Mutating a nanobody against a sugar phosphotransferase

The target was protein-N(Pi)-phosphohistidine--sugar phosphotransferase, or possibly one domain of it: MFGFKKKSKSVKLNAIASGQLISITAVADDVFAQKMMGDGFAVEPNDGEITAPTAGKIESVADTKHAIMMTTTDGLEIMLHLGLDTVKLKGAPFETHVKVGDTVALGDPLVTMDLEAIQAADKKTTVMTVVTNMDDVEKMDVIPNQMVTKNDAVATVTVQSK

The starting binder was a nanobody (VHH): QVQLQESGGGLVQPGGSLRLSCAASGFTGRVVRSSWVRQAPGEGREWVSDIRGRGGRTYYADSVKGRFTIARDNVKNTLYLLMDSLKSDDTAVYYCARLEFSERDLVIRLYWGQGTQVTVSS

Co-folded model of the target and the binder:
Amino acid sequence: MFGFKKKSKSVKLNAIASGQLISITAVADDVFAQKMMGDGFAVEPNDGEITAPTAGKIESVADTKHAIMMTTTDGLEIMLHLGLDTVKLKGAPFETHVKVGDTVALGDPLVTMDLEAIQAADKKTTVMTVVTNMDDVEKMDVIPNQMVTKNDAVATVTVQSK
Amino acid sequence: QVQLQESGGGLVQPGGSLRLSCAASGFTGRVVRSSWVRQAPGEGREWVSDIRGRGGRTYYADSVKGRFTIARDNVKNTLYLLMDSLKSDDTAVYYCARLEFSERDLVIRLYWGQGTQVTVSS
């Protein structure tokens, strides 16, 4: 029986919200759009339930609840960023369901966003999923822009082998 | 308060060299990425080069690879761009950009300098 030596591992990432999947380059914030924090994808959500894109560990939760850092067992570092410029809302539109140190499974609830409150404050509700340690990534493939649910795998990340 | 000051621009003949500097002060978080971006008249901004992380890994746009070198001095908090083999297409205002990130608060701030003019003309 033939076998190839395993070259690299692939991690599938689900959308973290239901809504319109868009390229990270289409986000209305140059830091994200120019991939300055890393590569990823975004959703324009149609509901505020935010769920884990993969299994992993919660490494930090912003004091203002607008962002979460998590790691996967394959060593990906993932930032979930909820809205644009929403740090200025000081946590008001977010109900966080996890804390630092939690282990989460794919699809576990992380945050409830109050989309109406964010929009009333003239902020965009775009949610980003960003791999921040791109030096450890060989390739990232994201499906074409389309309507998705938080049950849909939307990206495959190929991790660099050592 | 954060301040970025570019210098080192000027008029140079094709094939010439320039060294740009960007002195920085006032950061309270960690600078995770430092960049040079240029804008030619009537054009959008074009990314030129990055230096990232504690290891100082460098990245270049294809249009400048092999001709430009990015470097930093973390003690003086200064970013450099050494430009060799300059072409007329390199004529632009060159901006320093610095990305500050607080991992504790997950706050991201991007700062821009005022720009320095580089003109490559015979």

All structures and outcomes described here came from computation, and none from experiment. Residues are numbered sequentially along each chain, not by an antibody scheme.

The site combined nonpolar surface with acidic loop and helix residues. In the binder's CDR3 loop, Leu99, Phe101, Ile108 and Leu110 covered a patch formed by target Val31, Phe32, Met36, Met37 and Met79. Binder Leu106 lay against target Ala62 and the strand residues Ala67, Ile68 and Met69. From CDR1, Arg33 hydrogen-bonded to the backbone of target Lys35 and Met36, while Arg57 and Tyr59 of CDR2 engaged target Asp135. Each candidate was made from, and compared with, the best design so far, called the parent.

The first candidate, p.Val107Asn + p.Ile108Trp in CDR3, came out behind in the prediction. Position 107 only grazed target Val87 with either side chain. Ile108 had rested on target Phe32, Met37 and Met79, and tryptophan traded Met79 for Val31 and His81. The bulky ring or the polar asparagine could have been responsible, and neither was kept.

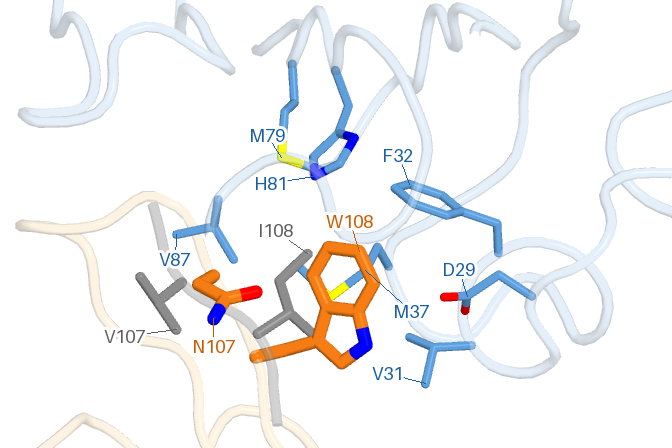
The mutations p.Val107Asn + p.Ile108Trp, with old side chains in gray, new ones in orange, and target residues including Phe32, Met37, Met79 and Val87 in blue. Throughout, dashed lines are the polar contacts of just the one model drawn; the text follows the consensus of the predictions, so the two can differ.

With p.Arg104Ser, predicted binding was unchanged. This CDR3 arginine had merely brushed target Val61 and Asp63, and serine made no lasting contact, so there was probably little to lose. The parent stayed.

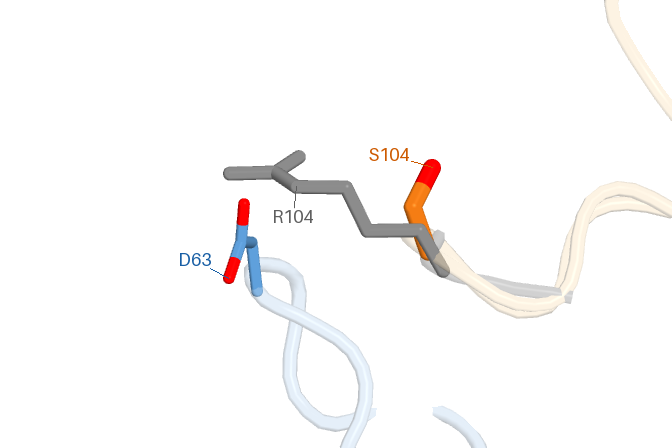
The mutation p.Arg104Ser beside target Asp63.

Reversing the same charge with p.Arg104Asp also left computed binding level. Aspartate gave up the arginine's faint contacts and formed no stable ones, which may explain why an acid was tolerated near target Asp63. Arginine was retained.

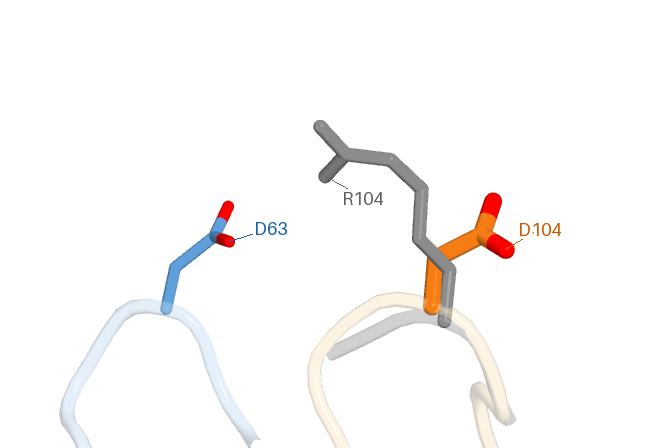
The mutation p.Arg104Asp beside target Asp63.

The pair p.Leu106Ile + p.Ile108Trp came out about even with the parent in the prediction. Isoleucine kept the leucine's contacts and added target Ser60, Val61 and Met79. Tryptophan again left target Met79 for Val31 and His81, and binder Arg57 lost its salt bridge to target Asp135. Touching more of the target brought no net benefit, and the pair was set aside.

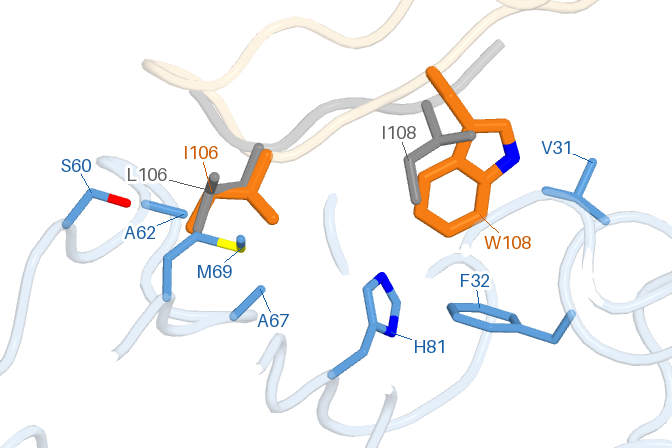
The mutations p.Leu106Ile + p.Ile108Trp among target Val31, Phe32, Ala62, Ala67, Met69 and His81.

Next came p.Phe101Leu in CDR3, and computed binding went up. Phenylalanine had leaned on target Met37, whereas leucine met target Met79, and binder Val32 now settled against Met37. A smaller, still hydrophobic side chain may have let CDR1 and CDR3 fit better around these methionines. This candidate became the parent.

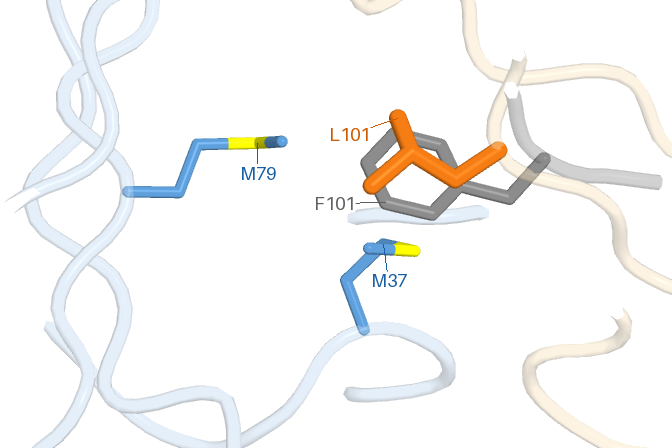
The mutation p.Phe101Leu with target Met37 and Met79.

The candidate carrying p.Arg104Asp + p.Asp105Tyr was expected to be a weaker binder and was dropped. Both positions had made only glancing contacts with the target loop around Asp63. Binder Asp104 now formed a backbone-to-backbone hydrogen bond with that residue, and Tyr105 lay against it, so the contacts did not explain the decline. Since p.Arg104Asp alone had been neutral in the earlier parent, tyrosine was the likelier cause.

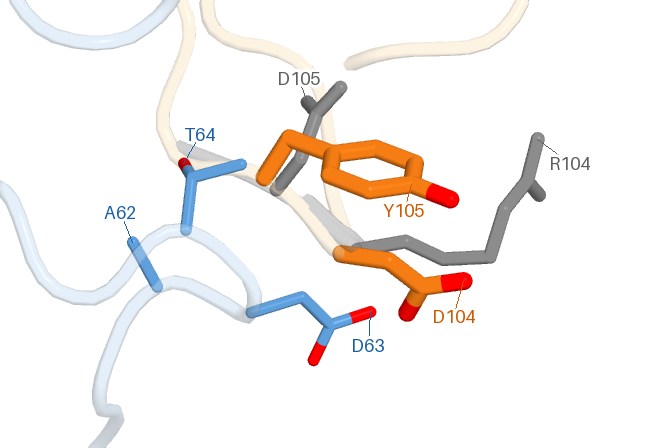
The mutations p.Arg104Asp + p.Asp105Tyr near target Ala62, Asp63 and Thr64.

For p.Ser34Met + p.Leu110Glu, predicted binding stayed about the same. Position 34 in CDR1 had no consistent target contact before or after. Glutamate gave up the packing of Leu110 on target Val31 and Met36, as might be expected of a charge beside nonpolar groups. Binder Arg33 lost its hydrogen bond to target Met36, Leu99 its packing there, and Tyr59 its bond to target Asp135. In possible compensation, binder Arg30 gained a salt bridge to target Glu77 and a hydrogen bond to Thr132, and binder Val32 reached target Met36. Neither mutation was carried forward.

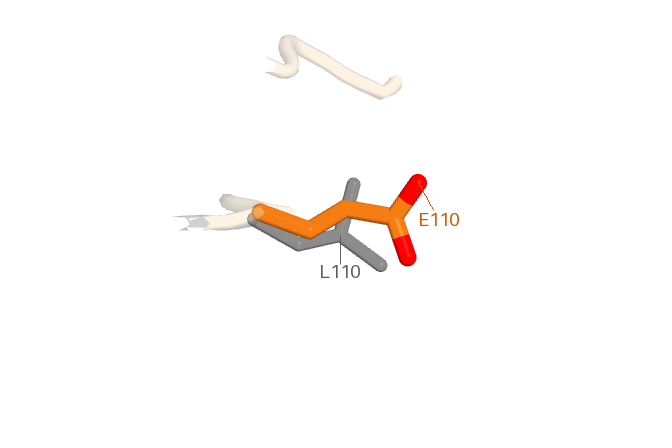
The mutation p.Leu110Glu, with the old binder laid onto the new pose and no target residue close enough to draw.

With p.Arg54Lys + p.Leu106Tyr, computed binding went down sharply. Arg54 in CDR2 had scarcely reached target Glu77, but Leu106 had nestled among target Ser60, Ala62, Ala67, Ile68 and Met69, with a backbone hydrogen bond to His66. The candidate could not be placed reliably on the target and was discarded. Tyrosine may have been too large for that spot, although the lysine's share was not isolated.

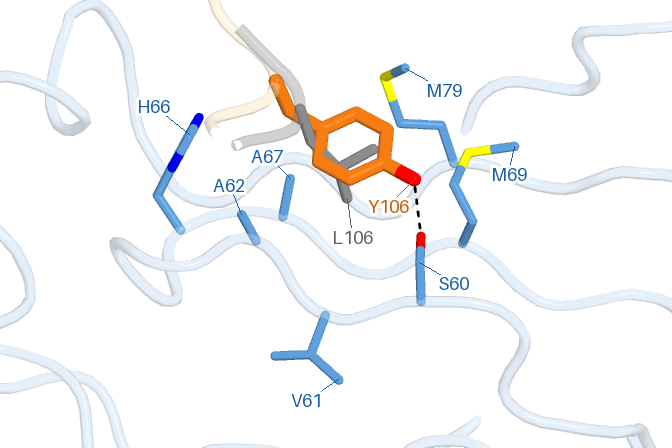
The mutation p.Leu106Tyr with target residues including Ser60, Ala62, Ala67 and Met69.

In CDR2, p.Gly55Thr improved predicted binding. Glycine had made no stable contact, while threonine both packed against target Asp135 and hydrogen-bonded to it. Binder Arg52 also gained a salt bridge to that aspartate. Threonine offers a hydroxyl suited to an acidic partner, and its branched side chain may have steadied the loop. The mutation joined the parent.

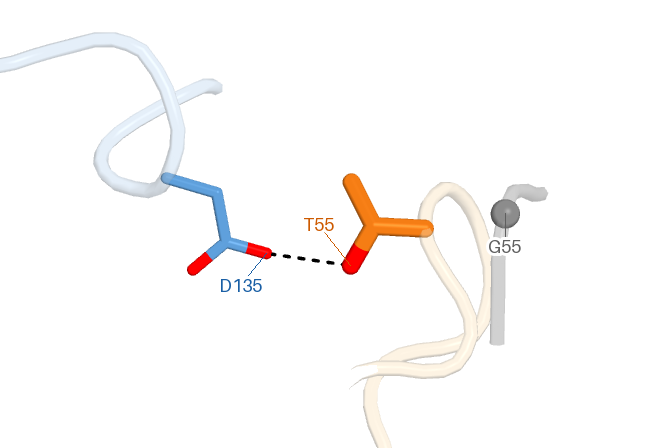
The mutation p.Gly55Thr beside target Asp135.

The CDR3 candidate p.Leu99Met came out far behind in the prediction. Leucine had spanned target Val31, Met36 and Met37, and methionine no longer reached Met37. Although binder Ile108 picked up target Val31, Arg33 lost its hydrogen bond to the target Met36 backbone. At target Asp135, the salt bridge from binder Arg52 and a backbone hydrogen bond from Arg57 also disappeared. Leucine's branched shape may therefore have helped seat the whole binder, and it was retained.

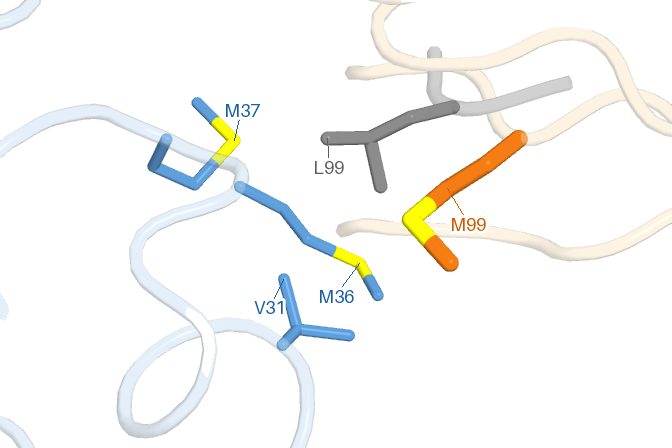
The mutation p.Leu99Met with target Val31, Met36 and Met37.

Back in CDR2, p.Thr55Asn reduced predicted binding. Like threonine, asparagine touched and hydrogen-bonded to target Asp135, but binder Arg52 lost its salt bridge and Tyr59 its hydrogen bond to that residue. Threonine apparently accommodated those neighbors better, and it stayed.

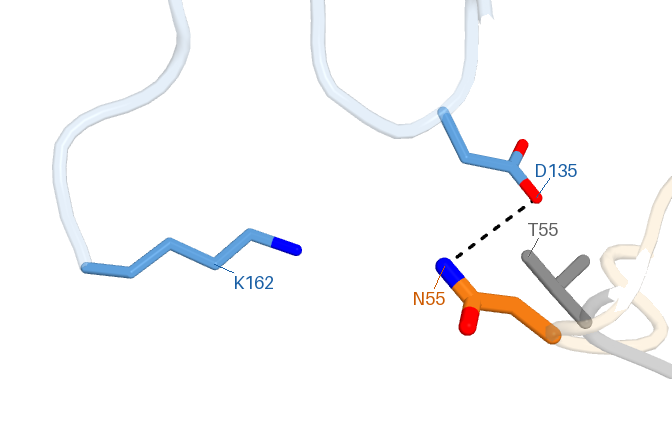
The mutation p.Thr55Asn with target Asp135 and Lys162.

After p.Arg104Phe, computed binding held steady. Phenylalanine skimmed target Val61, Ala62 and Asp63 just as arginine had. As with serine and aspartate, side-chain identity seemed to matter little here, and the parent was kept.

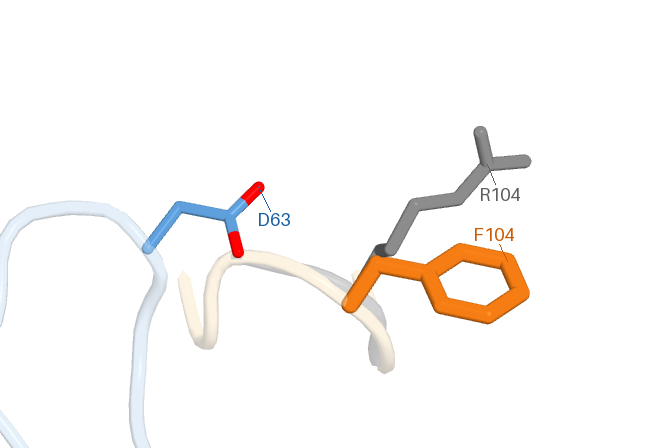
The mutation p.Arg104Phe beside target Asp63.

The combination p.Ser34Ala + p.Ile108Pro was expected to be a stronger binder and became the parent. Alanine, like serine, had no persistent target contact. Proline kept the isoleucine's packing on target Phe32 and Met37 but left Met79. Around it, binder Leu101 gained target Met37, binder Arg104 formed a backbone-to-backbone hydrogen bond with target Asp63, and the backbone bond to target His66 passed from binder Leu106 to Asp105. Proline may have favored a suitable CDR3 shape, or alanine may have helped from within the binder. Neither was tested alone.

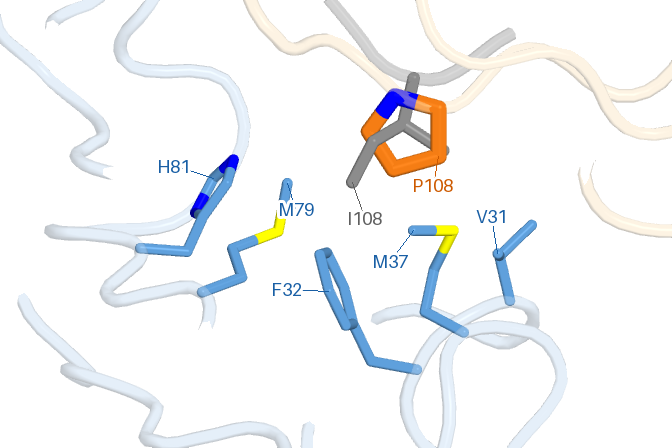
The mutation p.Ile108Pro with target Val31, Phe32, Met37, Met79 and His81.

With p.Tyr59Arg in CDR2, computed binding went down. Tyrosine had hydrogen-bonded to target Asp135, whereas arginine found no steady partner. Binder Pro108 gained target Val31, but Arg33 lost its bond to the target Lys35 backbone. Another positive charge may have been poorly placed in an already arginine-rich loop, and tyrosine remained.

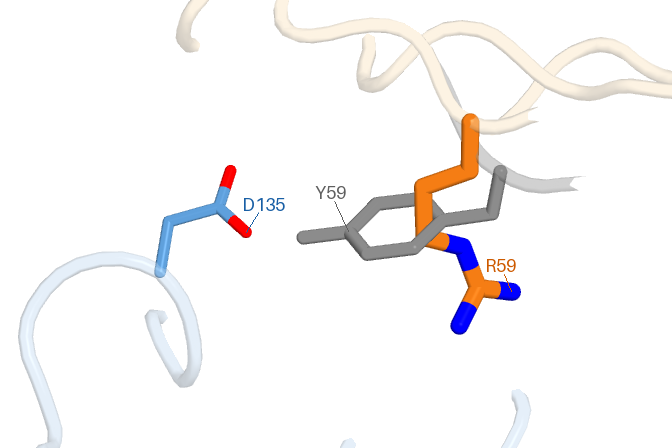
The mutation p.Tyr59Arg with target Asp135.

For p.Val32Met + p.Leu106Asn, predicted binding was greatly reduced. Val32 in CDR1 had rested on target Met37, and Leu106 on target Ala62, Ala67, Ile68 and Met69. No trustworthy bound arrangement emerged, so the new contacts were unknown. A polar amide would plausibly suit that nonpolar surface poorly, but the longer methionine could also have contributed. Both were rejected.

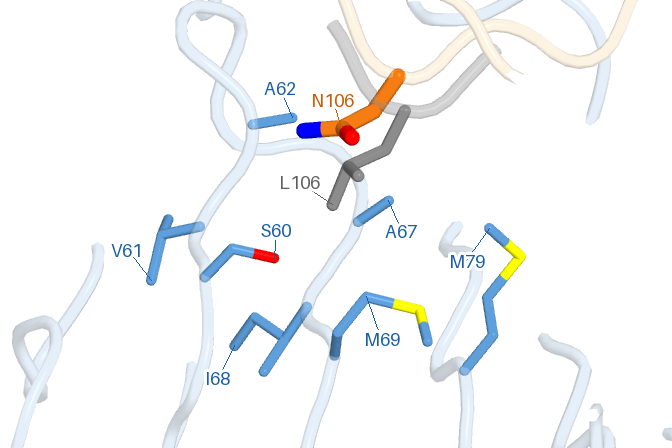
The mutation p.Leu106Asn, laid onto the parent's pose, with target residues including Ala62, Ala67, Ile68 and Met69.

The best design overall carried p.Ser34Ala + p.Gly55Thr + p.Phe101Leu + p.Ile108Pro and came out far ahead of the start in the prediction, with a confidently modelled interface. Its sequence was: QVQLQESGGGLVQPGGSLRLSCAASGFTGRVVRASWVRQAPGEGREWVSDIRGRTGRTYYADSVKGRFTIARDNVKNTLYLLMDSLKSDDTAVYYCARLELSERDLVPRLYWGQGTQVTVSS

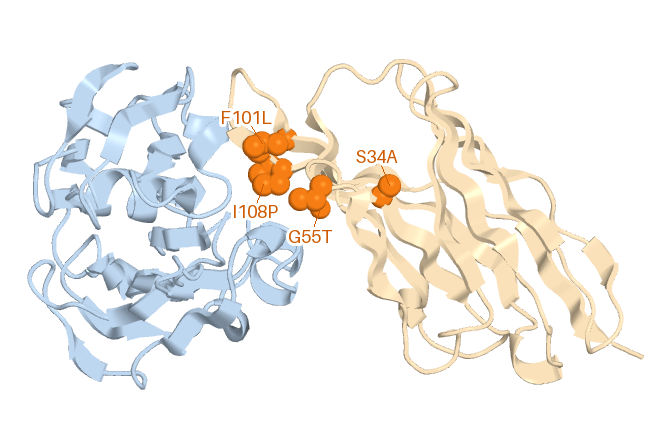
The whole final complex, with the target in pale blue, the binder in pale orange, and side chains that differ from the start as orange spheres.

Against this target, the predictions favored compact hydrophobic side chains in CDR3: leucine at binder positions 99 and 101 over the methionine-rich patch, and proline at 108 in company with alanine at 34. Binder position 106 appeared to need a branched aliphatic side chain for the surface around target Ala67 and Met69. At target Asp135, they favored a polar network of binder Arg52, Thr55, Arg57 and Tyr59, with Arg54 pairing with target Asp136. In CDR1, Val32 covered target Met37 and Arg33 held the neighboring backbone. Binder position 104 tolerated varied chemistry when tested, although its arginine ended up salt-bridged to target Asp63.

The predictions argued against methionine at binder position 99, asparagine or glycine at 55, and arginine at 59. Less certainly, because the mutations came in pairs, they disfavored tyrosine or asparagine at 106 and tyrosine at 105, and showed no gain from tryptophan at 108.